The target is a putative pterin-4-alpha-carbinolamine dehydratase from Cyanophyceae.

Target sequence: MSELLSEASIKEKISSLTDWDKIGTSLRRTKKLENFVEAIAFVNKLVEPAEVANHHPDISISYNKVTINLTTHDAGGLTQKDFDLAKVISQIE

Starting nanobody, numbered sequentially: EVQLVESGGGLVQTGDSLRLSCAASGSINDVLGMAWFRQAPGKQRELVARVLGEEPAGYADFAKVRFTISRDTAKQTVYLQMSSLRPEDTAVYYCAVFPNEELYWGQGTQVTVSS

This is the structural model for those sequences.
């Protein structure tokens, strides 16, 4: 079972993540790509890490912008699973 | 850096069993999970099975009944026991770790199931 992180822990962990924001009970990142083809290519690179982590983000695509939201729904907020996957996603170009 | 070596593939007949192995080496202390993927000709790579932390093993629907993933933590090795093999299981099988800073795939191990 995944445990909700305290606000103090969230503040500490988010300070080491670039390009992610805390929005309510979620982590959000928006990445702008060159065009729609590159946006789809970027989204496809998220599949394997999400599958291995057994943790799947909400993803929206608006032309060349990809918005990624991470939360642990059954915990009602942010857990270590959200931060582990966010770190990996931050490394994907 | 984690290095992965897949082995155990081969040519078998429908109904046969095979056991695949993947040995991980290098900076393995941070590895939270290991998984098997497969890629058949002309298809996208797909998850077969995963082991992650203390969670129950996860399986793709096609693998739930016929395949078993297991992990030898002392050897940092993951295995895939495949039973009742079918021609549609023909693919190159790859292992993966999580987290992994570079998600690139090695040569894998070929499994070919004849009628």

All structures and effects come from a prediction model, and none has been confirmed by experiment.

Round 1 makes two swaps in the nanobody, L to F at position 32 in CDR1 and R to K at position 50 in CDR2. L32 grazes target D84, while R50 contacts target V52 and hydrogen-bonds to N54 and the E51 backbone. The variant scores far below the starting design and is dropped. The model cannot place it reliably. Lysine may be unable to reproduce arginine's hydrogen bonds, but the bulkier F32 could also be responsible.

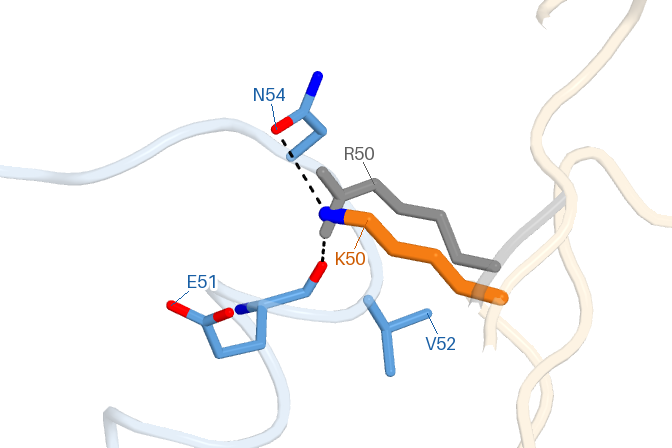
R to K at position 50 near target E51, V52 and N54, with the old side chain gray, the new one orange and target residues blue. The close-ups each come from a single predicted structure, whose polar contacts are dashed; the text follows the consensus of the predictions, so the two can differ.

Round 2 tries F to Y at position 98 in CDR3, where the phenyl ring rests against target V52, A53, D84, L85 and V88. The prediction is essentially unchanged, so F98 stays. Tyrosine keeps most of these contacts and hydrogen-bonds to the L85 backbone, while binder E102 reaches target Q91. The new bond may only repay the cost of burying a hydroxyl.

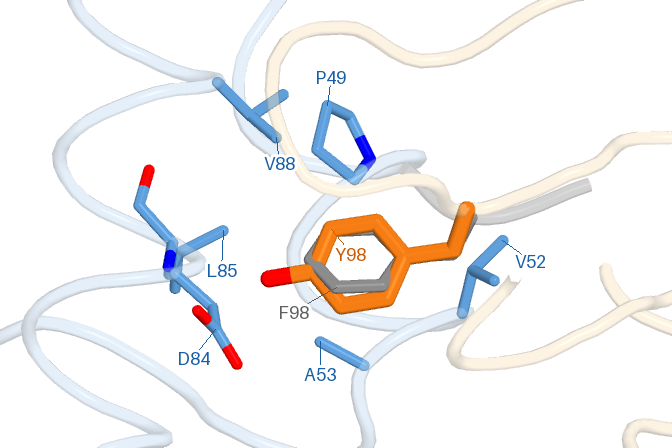
F to Y at position 98, with target V52, A53, D84, L85 and V88.

Round 3 swaps E to G at position 101, a CDR3 residue in marginal contact with target Q91. The predicted effect is positive, and this variant becomes the working design. G101 lies near target D84, K87 and V88, and its neighbors engage K87: binder N100 through a backbone hydrogen bond, binder E102 through a salt bridge. A flexible residue without a side chain probably lets the loop settle against this helix.

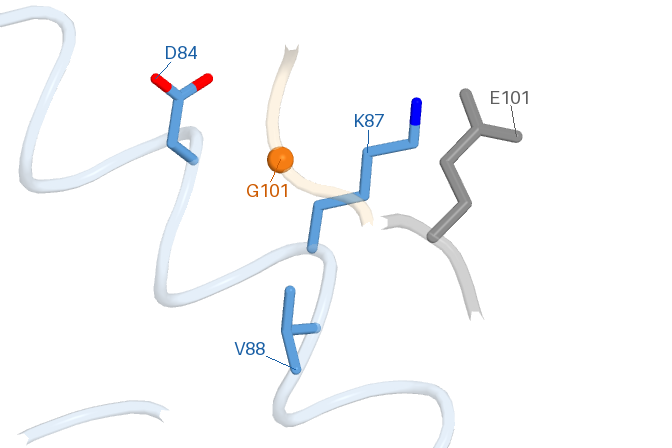
E to G at position 101 near target D84, K87 and V88, with the old binder superimposed on the new pose.

Round 4 combines L to M at position 52 in CDR2 with L to V at position 103 in CDR3. Binder L52 touches target A53, and L103 covers target P49 and V52. By the model, the variant is much less likely to bind, and it is set aside. No dependable complex emerges. Valine may be too short to cover that nonpolar patch, though its effect cannot be separated from the methionine's.

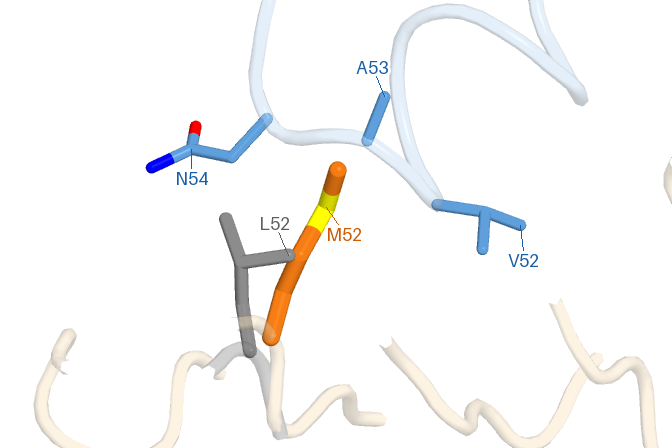
L to M at position 52 near target V52, A53 and N54, with the variant overlaid on the earlier pose.

In round 5, the swaps are A to F at position 35 in CDR1 and L to W at position 103. Both original residues lie against target V52, and L103 also meets P49. The pair comes out far behind in the prediction and is discarded. Its position on the target is uncertain. Two large aromatic groups plausibly overfill the space around V52.

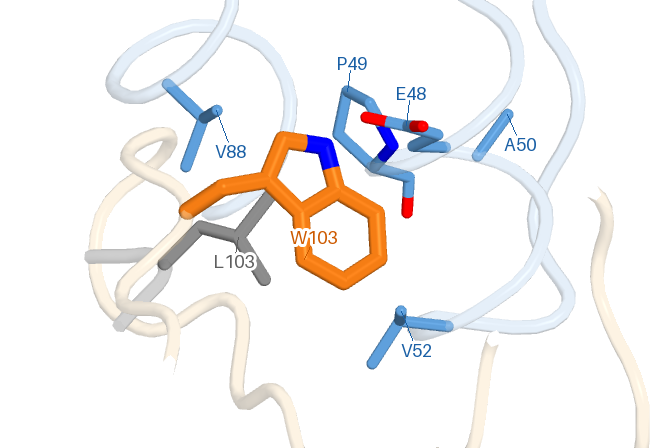
L to W at position 103 near target E48, P49, V52 and V88, with the variant overlaid on the earlier pose.

Round 6 addresses the same contacts with target P49 and V52, using A to I at position 35 and L to Y at position 103. This is a much poorer predicted binder than the working design, which stands. Again the model finds no reliable arrangement. Even these smaller replacements add bulk, so crowding is possible at either site.

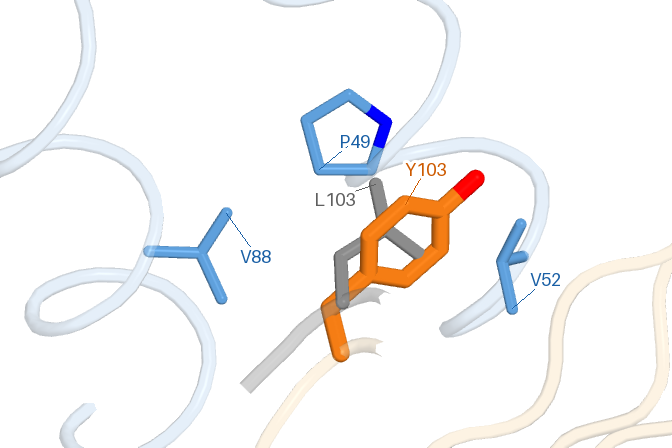
L to Y at position 103 near target P49, V52 and V88, with the variant overlaid on the earlier pose.

Round 7 pairs G to A at position 33 in CDR1 with F to L at position 98. G33 only brushes target V52, whereas F98 spans V52, A53, D84 and V88. The variant scores level with the working design and is not adopted. A33 now sits against V52, L98 retains only V52 and A53, and binder L52 loses target A53. The added methyl group may offset some of the lost packing.

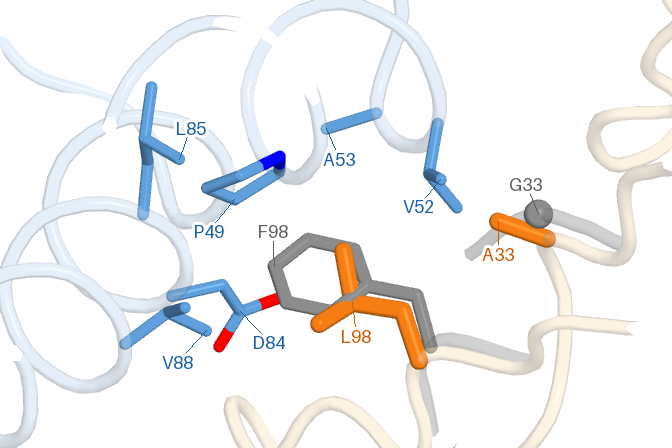
F to L at position 98 and G to A at position 33, with target P49, V52, A53, D84 and V88.

Round 8 tests L to H at position 32, where leucine has just a glancing contact with target D84. The predicted effect is negligible, and leucine remains. Histidine makes no persistent contact with the target, suggesting that leucine's contact contributes little.

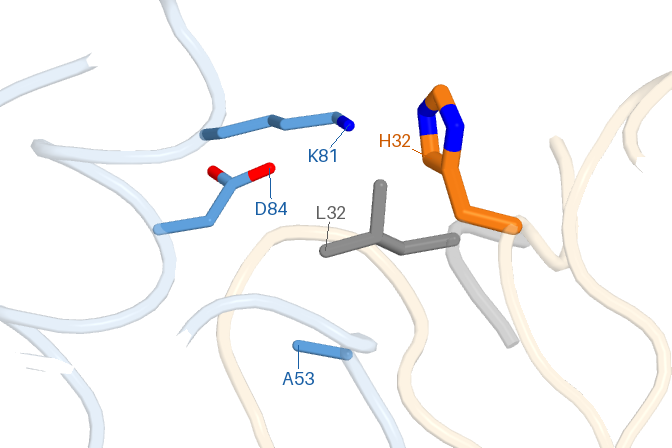
L to H at position 32, with target A53, K81 and D84.

Round 9 introduces R to N at position 50 and L to H at position 103. In the working design, R50 forms a salt bridge with target E51 and hydrogen-bonds to its backbone and to N54, while L103 covers target P49 and V52. The variant falls far behind in the prediction and is not kept. It has no trustworthy docked structure. Asparagine lacks arginine's reach and charge, and histidine brings polarity to a nonpolar patch, so either could contribute.

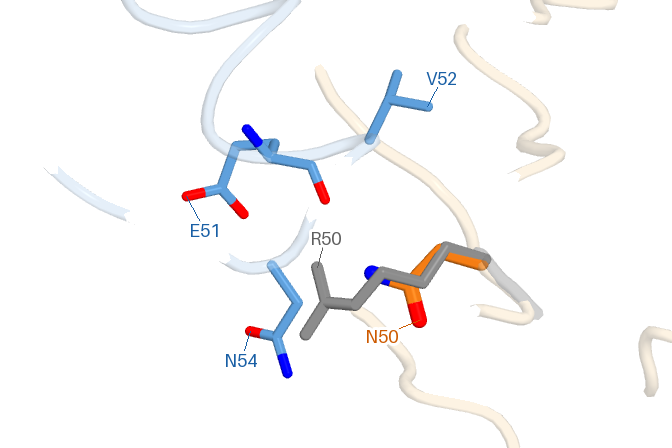
R to N at position 50 near target E51, V52 and N54, with the variant overlaid on the earlier pose.

Round 10 makes the swap G to A at position 33 on its own, at the edge of target V52. The predicted effect is strongly negative, and glycine is retained. The model cannot settle on a binding mode. Since the same alanine is tolerated alongside L98 in round 7, its methyl group may compete for space with the larger F98.

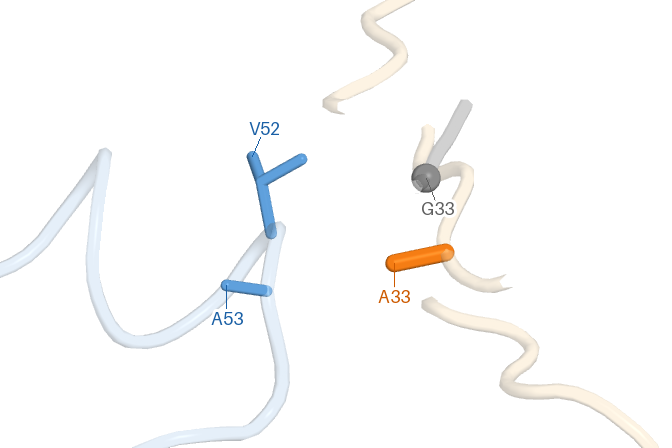
G to A at position 33, with target V52 and A53.

Round 11 brings together R to Q at position 50 and A to W at position 96 in CDR3. R50 bonds to target E51 and N54, and A96 lightly touches target V52. The result scores far below the working design and is dropped. No reliable complex is available to inspect. Glutamine cannot form the salt bridge and tryptophan may not fit beside V52, but the pairing leaves the cause open.

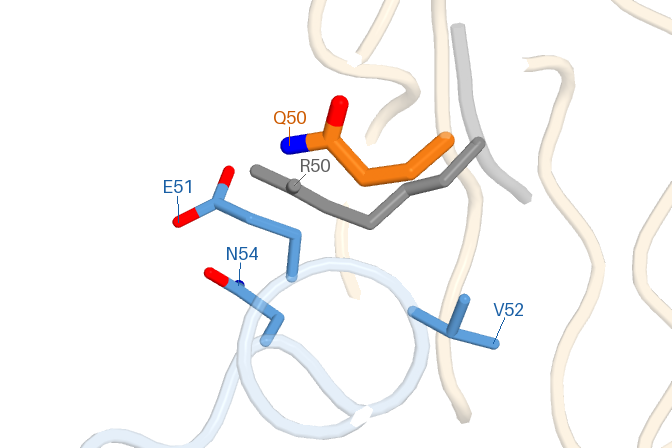
R to Q at position 50 near target E51, V52 and N54, with the variant overlaid on the earlier pose.

Round 12 swaps L to A at position 32, removing most of the side chain that skims target D84. By the model, this variant is more likely to bind, and it becomes the working design. Alanine has no lasting contact with the target, but neither does histidine in round 8, so the contacts do not explain the gain.

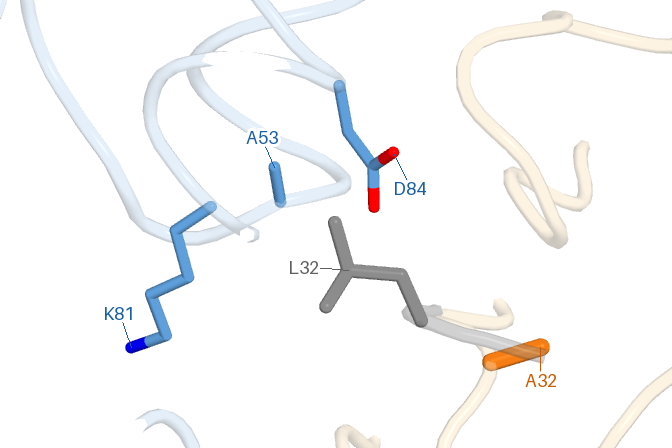
L to A at position 32, with target A53, K81 and D84.

Round 13 combines L to A at position 52 with F to I at position 98. Binder L52 now only grazes target V52, A53 and N54, while F98 lies against V52, A53, D84 and V88. The pair comes out ahead in the prediction, and both swaps are carried forward. Binder A52 remains peripheral, and I98 trades target D84 for P49. Binder R50 loses its bond to the E51 backbone, and L103 loses target V52. Branched isoleucine may suit the nonpolar patch better than a flat ring, although neither swap is tested alone.

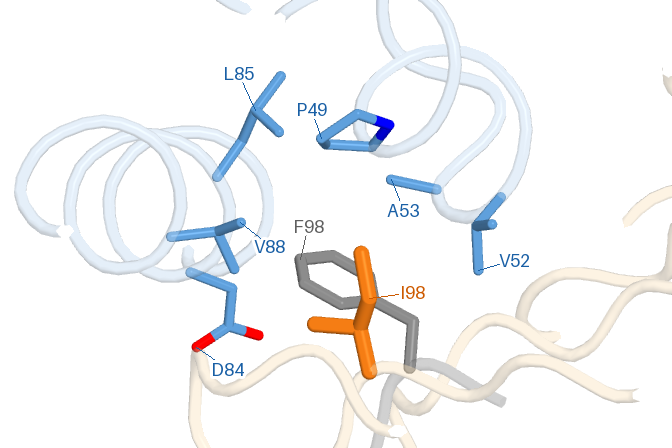
F to I at position 98, with target P49, V52, A53, D84 and V88.

Round 14 tries R to W at position 50, replacing the residue that pairs with target E51 and hydrogen-bonds to N54. The variant is a far poorer predicted binder, so arginine stays. Tryptophan keeps the N54 bond, and binder A96 and L103 close onto target V52. However, the salt bridge disappears, as does a backbone hydrogen bond that the working design makes between binder G101 and target V88. This single swap suggests that the positive charge matters, though tryptophan's bulk may also shift the binder.

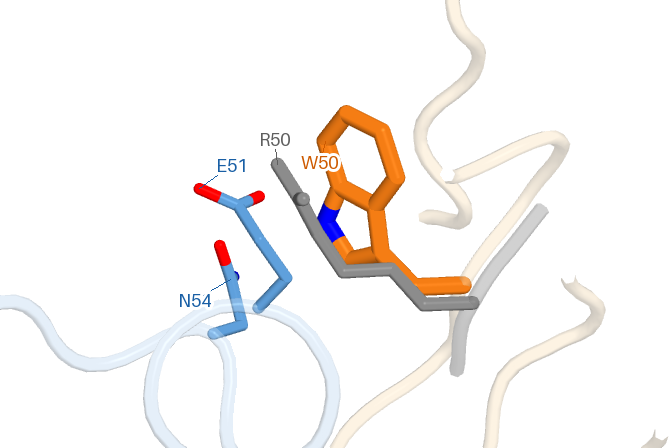
R to W at position 50, with target E51 and N54.

In round 15, the swap is I to Y at position 98, where isoleucine contacts target P49, V52, A53 and V88. The predicted effect is negative, and I98 is kept. Tyrosine leaves P49 and V52 and hydrogen-bonds to the backbone of target D84 and L85. Binder L103 regains V52, but N100 and G101 lose their backbone bonds to target K87 and V88. The ring probably displaces the loop, a cost absent in round 2, when those bonds had not yet formed.

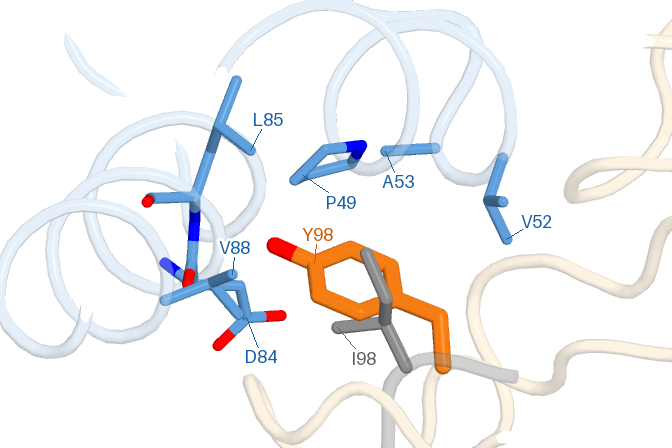
I to Y at position 98, with target P49, V52, A53, D84, L85 and V88.

Round 16 tests G to R at position 101, whose backbone bonds to that of target V88. The variant scores far below the working design and is set aside. Arginine gains a salt bridge with target D84 and a backbone hydrogen bond to Q91, and CDR2 adds contacts with target E51 and A53. Yet the V88 bond is gone, binder I98 leaves V88, and N100 releases target K87. As with the original glutamate, a long side chain seems to keep the loop from seating closely.

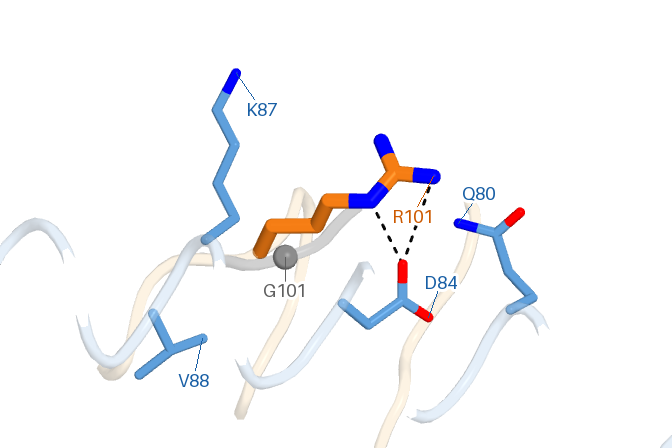
G to R at position 101, with target Q80, D84, K87 and V88.

Round 17 swaps I to H at position 98, within the patch formed by target P49, V52, A53 and V88. The model rates binding as much less likely, and isoleucine remains. Like tyrosine, histidine abandons P49 and V52 and bonds to the target D84 backbone, while the loop's bonds to K87 and V88 are lost. The contacts do not explain the larger penalty, which may reflect burial of a more polar ring.

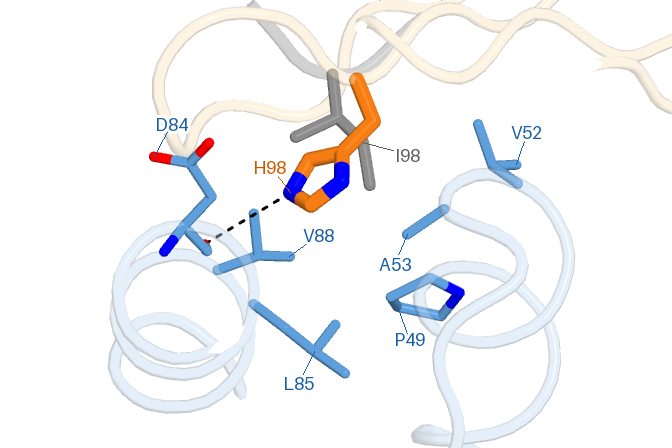
I to H at position 98, with target P49, V52, A53, D84, L85 and V88.

Round 18 makes the swap G to L at position 33, which lies just within reach of target V52. It comes out far behind in the prediction and is discarded. Leucine meets target A53, while binder I98 loses P49. Together with rounds 7 and 10, this suggests that positions 33 and 98 share limited space.

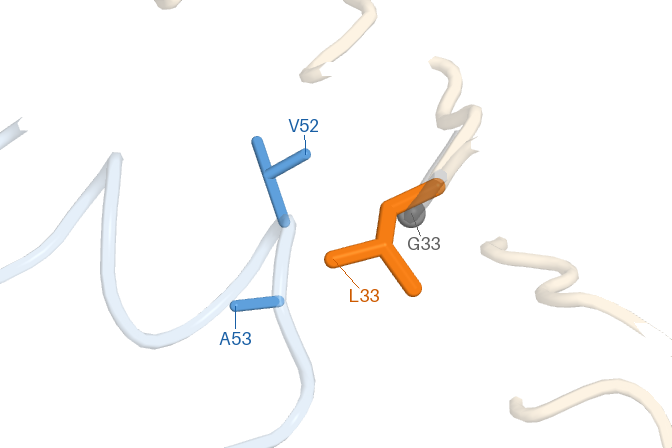
G to L at position 33, with target V52 and A53.

Round 19 tries I to V at position 98, shortening the side chain that spans target P49, V52, A53 and V88. The variant scores below the working design, which is retained. Valine holds only V52, apparently because it is too short to reach across the patch.

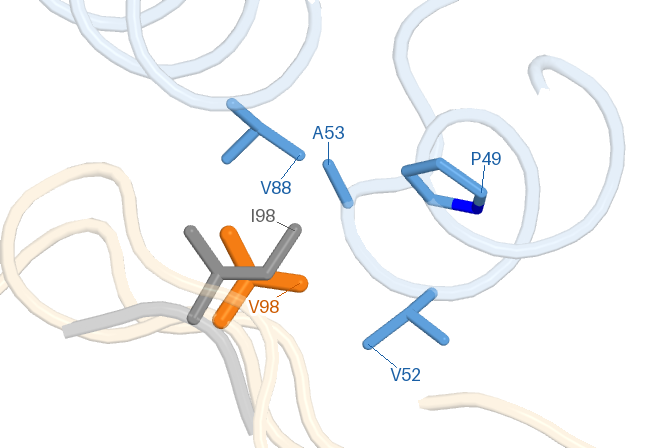
I to V at position 98, with target P49, V52, A53 and V88.

The best design is the one from round 13. It carries L to A at positions 32 and 52, F to I at position 98 and E to G at position 101. It is a far better predicted binder than the starting nanobody, and its interface is modelled with confidence.

Final sequence: EVQLVESGGGLVQTGDSLRLSCAASGSINDVAGMAWFRQAPGKQRELVARVAGEEPAGYADFAKVRFTISRDTAKQTVYLQMSSLRPEDTAVYYCAVIPNGELYWGQGTQVTVSS

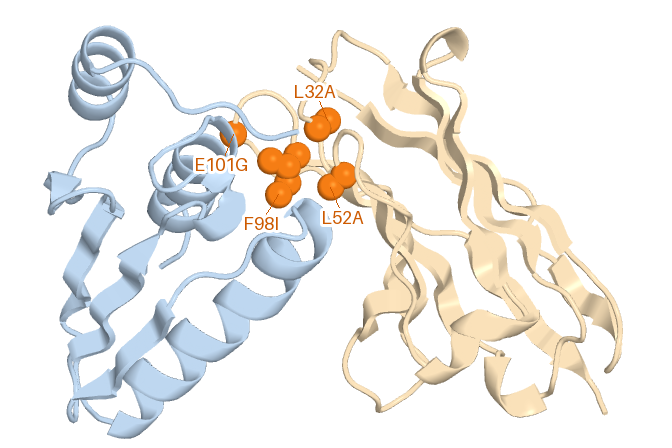
The final complex, with the target pale blue, the binder pale orange and side chains that differ from the start as orange spheres.

The predictions favor close, uncrowded nonpolar packing over target P49, V52, A53 and V88. Binder position 98 is central and suits a medium-sized aliphatic residue, with isoleucine preferred to valine, tyrosine or histidine in the final setting. A35 and L103 flank it, and the framework residues F37, L47 and W105 cover target E48, E51 and V52. Around this core, the model favors arginine at binder position 50 to engage target E51 and N54. Binder R45 and E55, never varied, supply complementary charges for target E48 and K81. Glycine at 101 appears to let the CDR3 backbone bond to target K87 and V88, and alanine suits the peripheral positions 32 and 52.

The predictions argue against adding bulk at binder position 33 without making room, placing long side chains at 101 and giving up R50. Enlarging 35 or 96 and replacing L103 also fare poorly, although only in paired swaps. A new hydrogen bond or salt bridge is not expected to help if it costs the nonpolar packing or the loop's backbone bonds.